Shaping a minibinder against a fungal hypersensitive response-inducing protein

The target is a hypersensitive response-inducing protein, or possibly one domain of it: MQFSTAIVVLASAMSASAETLFSVSDFTAACIPHSSQCSYNFKVLQPGTGETTGVTCSAQKTSDGTLPAVTDGTCTDSARTWTISKPAAGGLTLTVSQQVSAASSQSGSYTIPASDLTTSQTGASVQQSYTGPTAFDLSD

The starting design is a helical minibinder of 89 residues: DEFERAAKANREFMARPAKNYPEILDYFDRIIEAIREAPEAAATAERYLEEVQRKMKKASPMERQLLYNIFMILLELIPPLEERERAAQ

Backbone model:
């Protein structure tokens, strides 16, 4: 079986590349002062597919002033889903996944270190937000 | 047999995401039929891989995602088809 050079590159980016499966940009995450709500907003792009803008992913969740886990993250006009987990060591692990066939899914992750999570006070309100880089790669 | 099980499973997979894109679901069905009837099924699937990739370049974001699904499905179908053709020689 022989594929054109362009097909081989695309397949390699999707199946063989262990470094980056997705690129995240415009990442923001914050709990809102004087509110029970926290929000996540970001864009996700899959390199090598012809995608140039990426898709917008967001969620708003009720929490206690700390950034919460997310188990049901979705993206606008996209089959991509995402989760936020809270490792015991601290920080947040963002995982983006997509089912690509009946038999297969693709998934990439990045662990936000605890040092990129900042607690701030606004009057009597104490709330957590993300203060690290707004772009990073998700890898398998 | 393996091809037909995979084709059925992937048709079921595609049905929901392509709900508002009946033309893409029809395209998938036509690709599967063409492969089923082809004297060289694996080579036919490879030609459709290239065609799908070309269509992705001109597609809207949602259509590109659905075409990418078809692309990945075709990639998965080719090895079993090659094995079947090798065994028949």
């Amino acid at each position: 079986m022989q594929f054109s050079t362009a097909i081989v590159v695309l397949a390699s980016a999707m199946s063989a590349s262990a470094e980056t499966l997705f690129s995240v940009s415009d990442f923001t995450a914050a709990c809102i002062p004087h509110s029970s709500q926290c929000s996540y907003n970001f864009k996700v792009l899959q390199p090598g597919t012809g995608e140039t803008t990426g898709v917008t992913c967001s969620a708003q969740k009720t929490s206690d002033g700390t950034l919460p886990a997310v188990t049901d993250g979705t993206c606008t006009d996209s089959a991509r889903t995402w989760t936020i987990s809270k490792p015991a060591a601290g920080g947040l692990t963002l995982t983006v996944s997509q089912q690509v066939s009946a038999a297969s899914s693709q998934s990439g992750s990045y662990t936000i270190p605890a040092s990129d999570l900042t607690t701030s006070q606004t009057g009597a309100s104490v709330q957590q937000s993300y203060t690290g880089p707004t772009a990073f790669d998700l890898s398998d | 047999d393996e091809f037909e099980r995979a084709a059925k499973a992937n048709r079921e997979f595609m049905a929901r995401p392509a709900k508002n894109y009946p033309e893409i679901l029809d395209y998938f069905d036509r690709i599967i039929e063409a492969i089923r009837e082809a004297p060289e099924a694996a080579a036919t699937a490879e030609r459709y891989l290239e065609e799908v990739q070309r269509k992705m370049k001109k597609a809207s974001p949602m259509e590109r995602q659905l075409l990418y699904n078809i692309f990945m499905i075709l990639l998965e179908l080719i090895p079993p088809l090659e094995e079947r053709e090798r065994a028949a020689q």

The site on the target has a helical part, running from F3 to M14, and a strand part that includes Q98 to S101, S104 and Q106. Loops contribute Q46, T49 to E51, D77 to R80 and A102. The binder meets this surface with helices 1, 3 and 4. All structures and binding effects described here come from computation, and none has been measured in a laboratory.

Each variant makes one replacement in the working design, the best design up to that point, and is compared with it.

Adding M62->K to the binder should make binding tighter. On helix 4, the methionine only grazes the target's D77 and S78, and the lysine has no stable contact, so direct contacts do not explain the gain. A positive charge near the acidic D77 may help, as may exchanging an exposed greasy side chain for a polar one. K62 enters the working design.

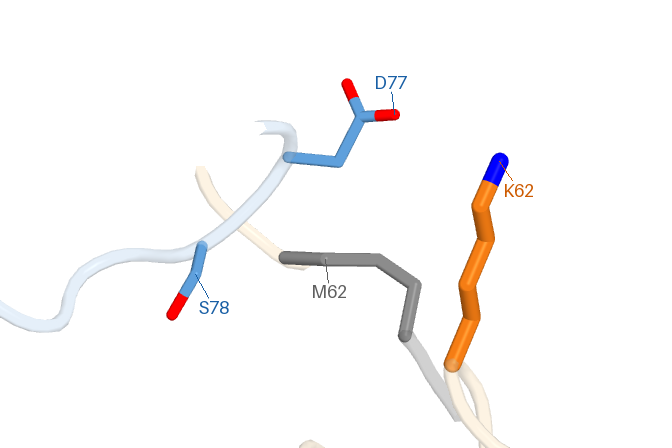
M62->K beside the target's D77 and S78, with the old side chain in gray, the new one in orange and target residues in blue. These views use one predicted model apiece and draw its polar contacts as dashes; the discussion ignores those that don't recur across predictions.

The N69->F replacement reduces predicted affinity for the target. The asparagine, on helix 4, forms a hydrogen bond to the backbone of the target's V100. Phenylalanine rests against V100 but cannot make that bond. The binder shifts, its Y68 losing contact with V100 and its F71 with the target's L10. This spot seems to suit a small polar group better than a ring, and N69 stays.

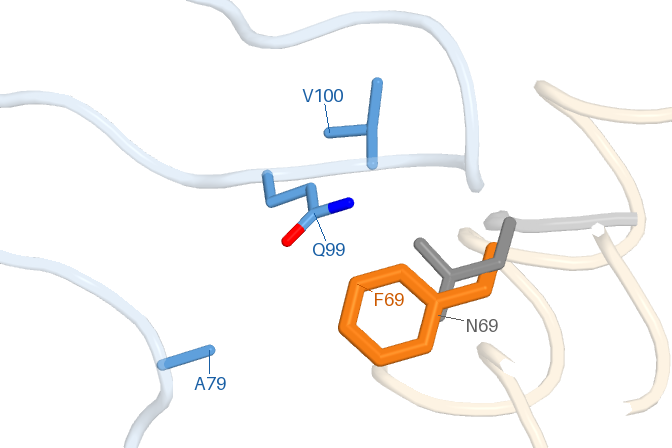
N69->F with the target's A79, Q99 and V100.

Assessed with N10->W, the binder is predicted to underperform the working design by a wide margin. N10, on helix 1, hydrogen-bonds to the backbone of the target's A102. With tryptophan, the complex cannot be modelled reliably, so there are no new contacts to read. The large ring probably does not fit so close to the loop, and it is rejected.

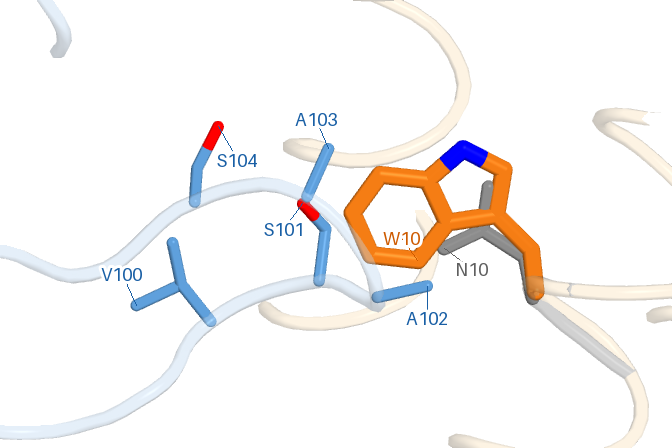
N10->W laid onto the working design's pose, with the target's V100 to S104.

When the binder is modified through Y68->H, its computed affinity falls sharply. This tyrosine on helix 4 lies against the target's Q46, T49, V100 and Q106 and hydrogen-bonds to both glutamines. Histidine only brushes these residues, the binder moves, and its F71 comes away from the target's L10. The shorter ring apparently cannot span the same space, so Y68 remains.

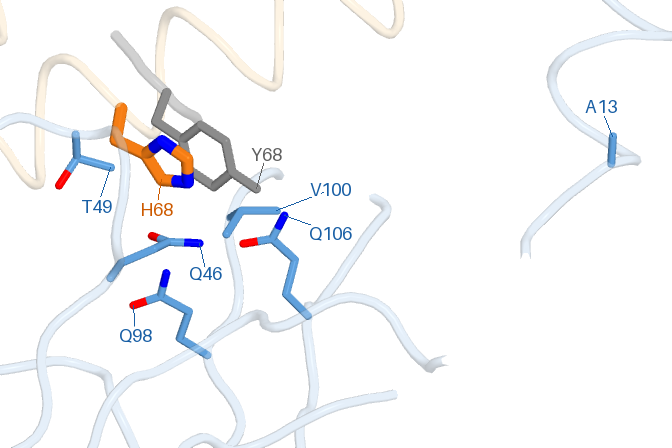
Y68->H among the target's Q46, T49, Q98, V100 and Q106.

With Y68->M in place, modelled binding is much weaker than for the working design. Methionine has neither the ring nor the hydroxyl, and only a faint touch on the target's Q46 survives. The binder's P61 gains contact with the target's G50, while its M56 leaves T49. Hydrophobic bulk alone does not appear to be enough, and the tyrosine is kept.

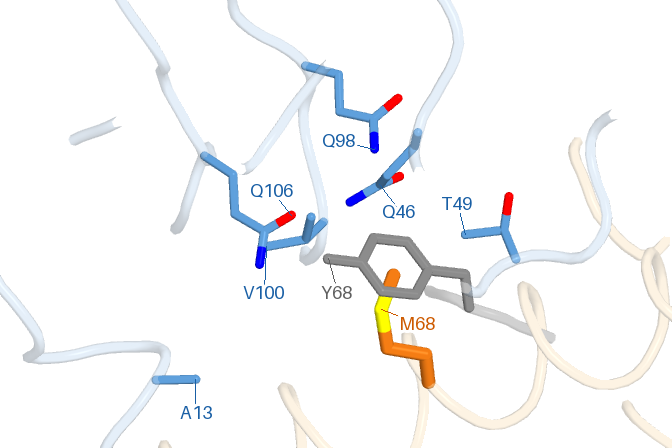
Y68->M among the target's Q46, T49, V100 and Q106.

Adding Q65->E should tighten binding. The glutamine, on helix 4, makes only glancing contact with the target's R80 and Q98. Glutamate settles against S78 and hydrogen-bonds to it and to the backbone of A79, while the binder's K62 now reaches D77. A carboxylate is a strong acceptor, well suited to a serine hydroxyl and a backbone NH, and the nearby R80 may also favor its charge. The working design now carries K62 and E65.

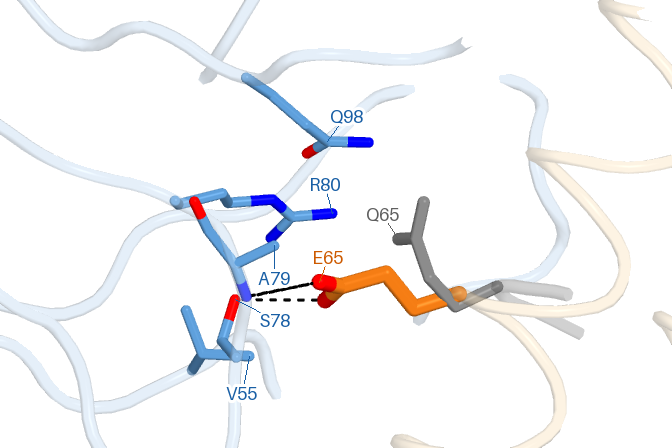
Q65->E with the target's S78, A79, R80 and Q98.

The M56->H replacement lowers the expected affinity. On helix 3, methionine leans on the target's T49. Histidine keeps that contact, hydrogen-bonds to the T49 backbone and reaches M14, and the binder gains further contacts along the target's helix. Yet helix 4 loses ground: K62 leaves the target's D77, R64 leaves E51, and Y68 loses its hydrogen bond to Q46. Those losses plausibly outweigh the gains, a reminder to inspect the whole interface. M56 stays.

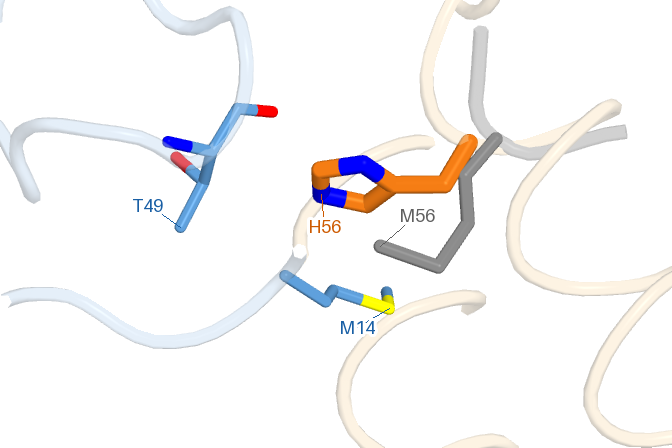
M56->H with the target's M14 and T49.

Assessed with E50->K, the binder is predicted to perform like the working design. The glutamate, on helix 3, rests against the target's F3, whereas lysine finds no lasting partner. Neither that contact nor the sign of the charge seems to matter much, and the lysine is not adopted.

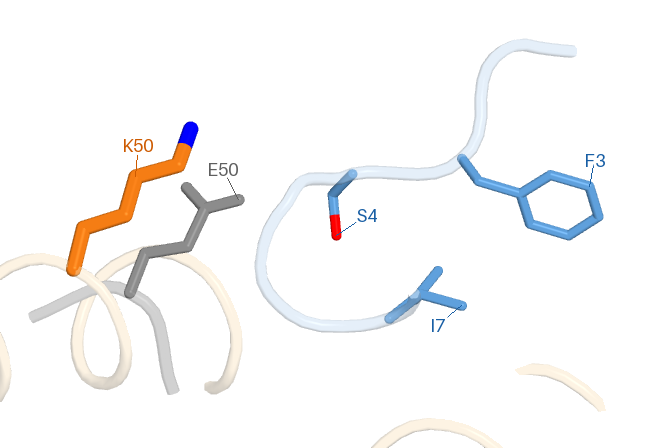
E50->K near the target's F3, S4 and I7.

Modified through E50->A, the binder holds steady in computed affinity. Cutting the side chain back to a methyl group also removes the contact with the target's F3, which supports the view that this contact contributes little. With nothing gained, E50 is retained.

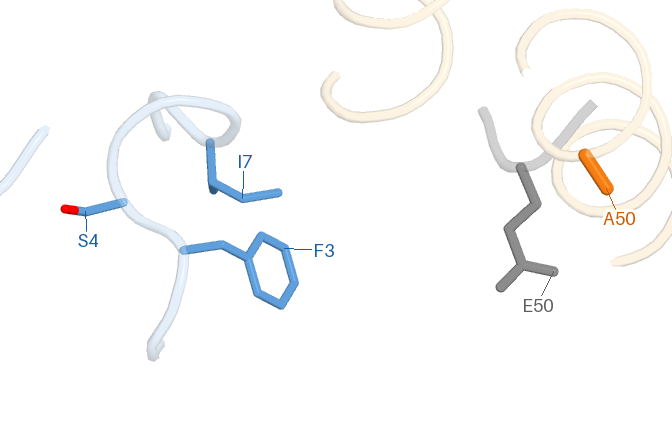
E50->A near the target's F3, S4 and I7.

With E65->L in place, predicted binding is far weaker than for the working design. Leucine cannot reproduce the hydrogen bonds to the target's S78 and A79, and it makes no stable contact of its own. The binder shifts and its K62 parts from D77. A hydrocarbon side chain seems a poor match for this polar loop, so E65 stays.

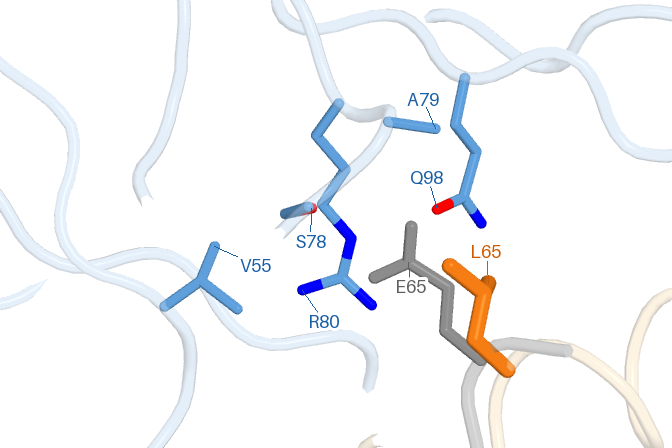
E65->L with the target's S78, A79, R80 and Q98.

Adding Y68->T should weaken binding. The short threonine only skims the target's Q46 and T49, although the binder's E65 picks up contact with Q98. Threonine has a hydroxyl, but presumably holds it too near the backbone to reach the glutamines. The contacts do not show why this loss is milder than with histidine or methionine, which were tried before E65 was present. Y68 is kept.

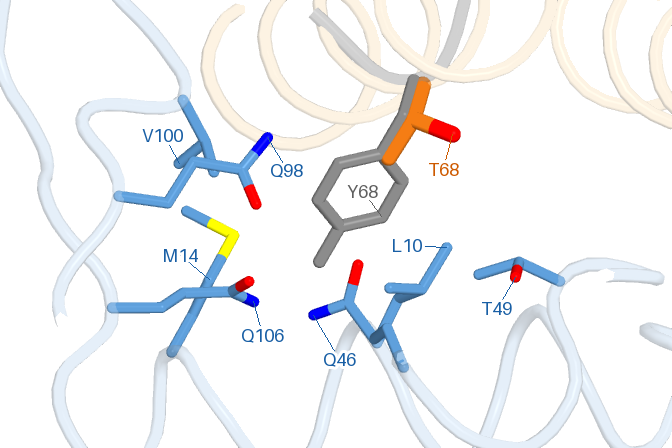
Y68->T among the target's Q46, T49, V100 and Q106.

The Q53->T replacement is neutral with respect to predicted affinity. On helix 3, glutamine lightly touches the target's A6 and L10. Threonine fits against A6 and I7, and the binder's M56 gains contact with L10. Its methyl group is a reasonable match for these nonpolar residues, but the added packing brings no clear benefit, and Q53 remains.

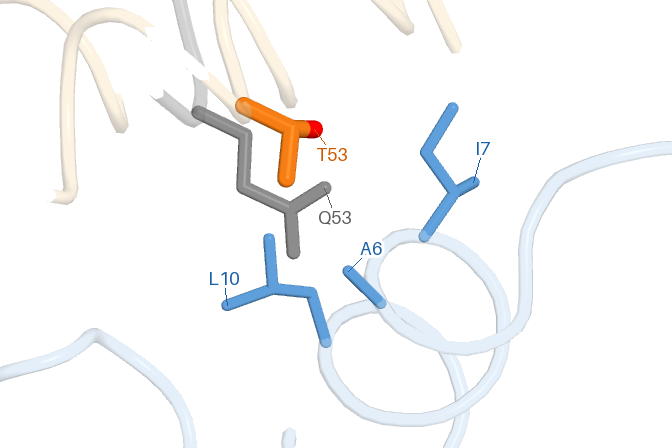
Q53->T with the target's A6, I7 and L10.

Assessed with P80->I, the binder is expected to match the working design. Neither side chain at this helix 4 position makes lasting contact with the target. The binder's K62 loses its contact with the target's D77 at no evident cost, which suggests that this direct contact is dispensable. The proline stays.

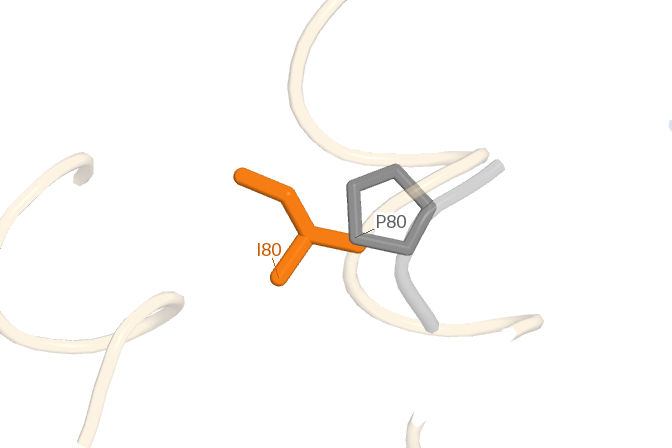
P80->I, with no target residue close enough to be drawn.

When the binder is modified through F71->L, its modelled affinity is essentially unchanged. The phenylalanine on helix 4 sits against the target's L10, and the smaller leucine gives up that contact. Its loss in earlier variants is therefore unlikely to explain their decline by itself. F71 is left in place.

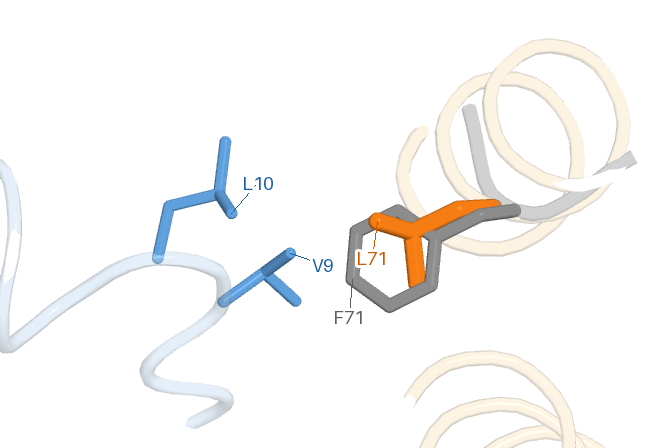
F71->L with the target's V9 and L10.

With E65->K in place, computed binding is weaker than for the working design. Lysine cannot accept the hydrogen bonds from the target's S78 and A79 and finds no steady alternative. The binder's K62 and R64 also lose the target's D77 and E51. Repulsion by the target's R80 may contribute, but neutral leucine fares worse still, so the missing hydrogen bonds are the likelier common cause. E65 is retained.

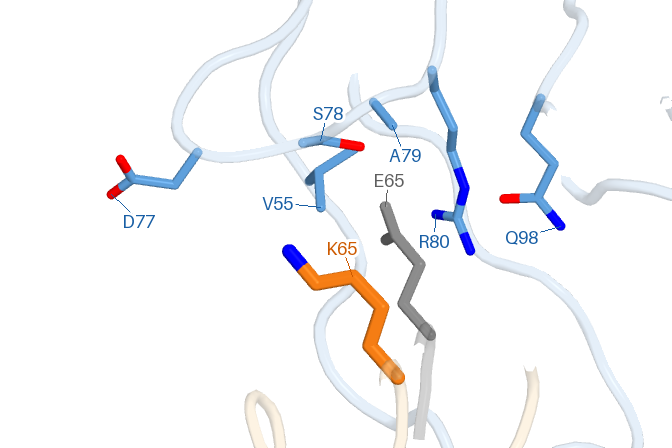
E65->K with the target's D77, S78, A79 and R80.

Adding N10->D should make binding no different. Aspartate has nearly the same shape as asparagine and keeps the hydrogen bond to the backbone of the target's A102. Set beside the tryptophan result, this suggests that small size and an accepting oxygen matter more here than charge. N10 stays.

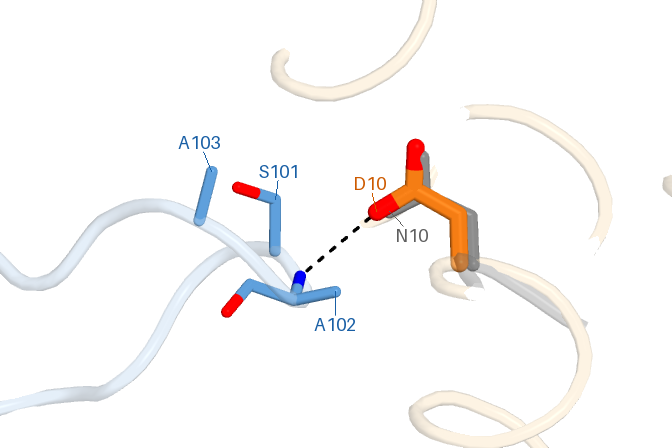
N10->D with the target's S101, A102 and A103.

The best design overall carries M62->K and Q65->E. It is predicted to bind far better than the starting design, and its interface is modelled with confidence.

Its sequence is: DEFERAAKANREFMARPAKNYPEILDYFDRIIEAIREAPEAAATAERYLEEVQRKMKKASPKERELLYNIFMILLELIPPLEERERAAQ

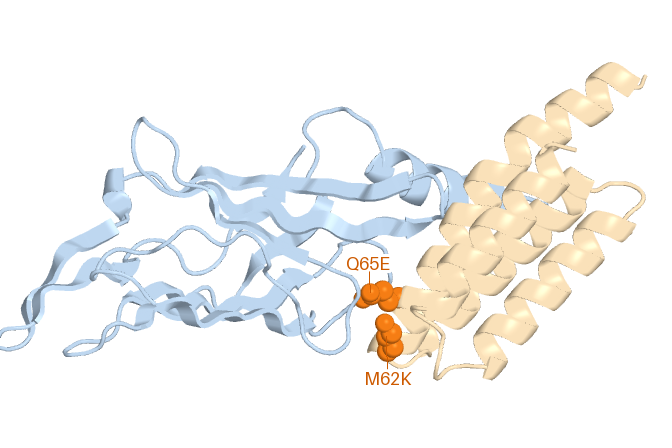
The final complex, with the target in pale blue, the binder in pale orange and the replaced side chains K62 and E65 as orange spheres.

The predictions favor a binder anchored by helix 4 through well-placed hydrogen bonds. They call for tyrosine at binder position 68, packed among the target's Q46, T49, V100 and Q106, and glutamate at 65, bonded to S78 and the A79 backbone. Small polar side chains suit the exposed target backbone: asparagine at binder position 69 for V100, and asparagine or aspartate at 10 for A102. Lysine is preferred to methionine at 62, and methionine to histidine at 56. The binder's F13, L49, R64, M72, I73 and E76 also line the interface, but their importance is untested.

Binder positions 50, 53, 71 and 80 tolerate the replacements tried, and extra packing on the target's helix brings no predicted gain in these variants. The changes to avoid, by the same predictions, are bulky rings at 10 or 69, smaller substitutes for Y68, and a hydrophobic or positive side chain at 65.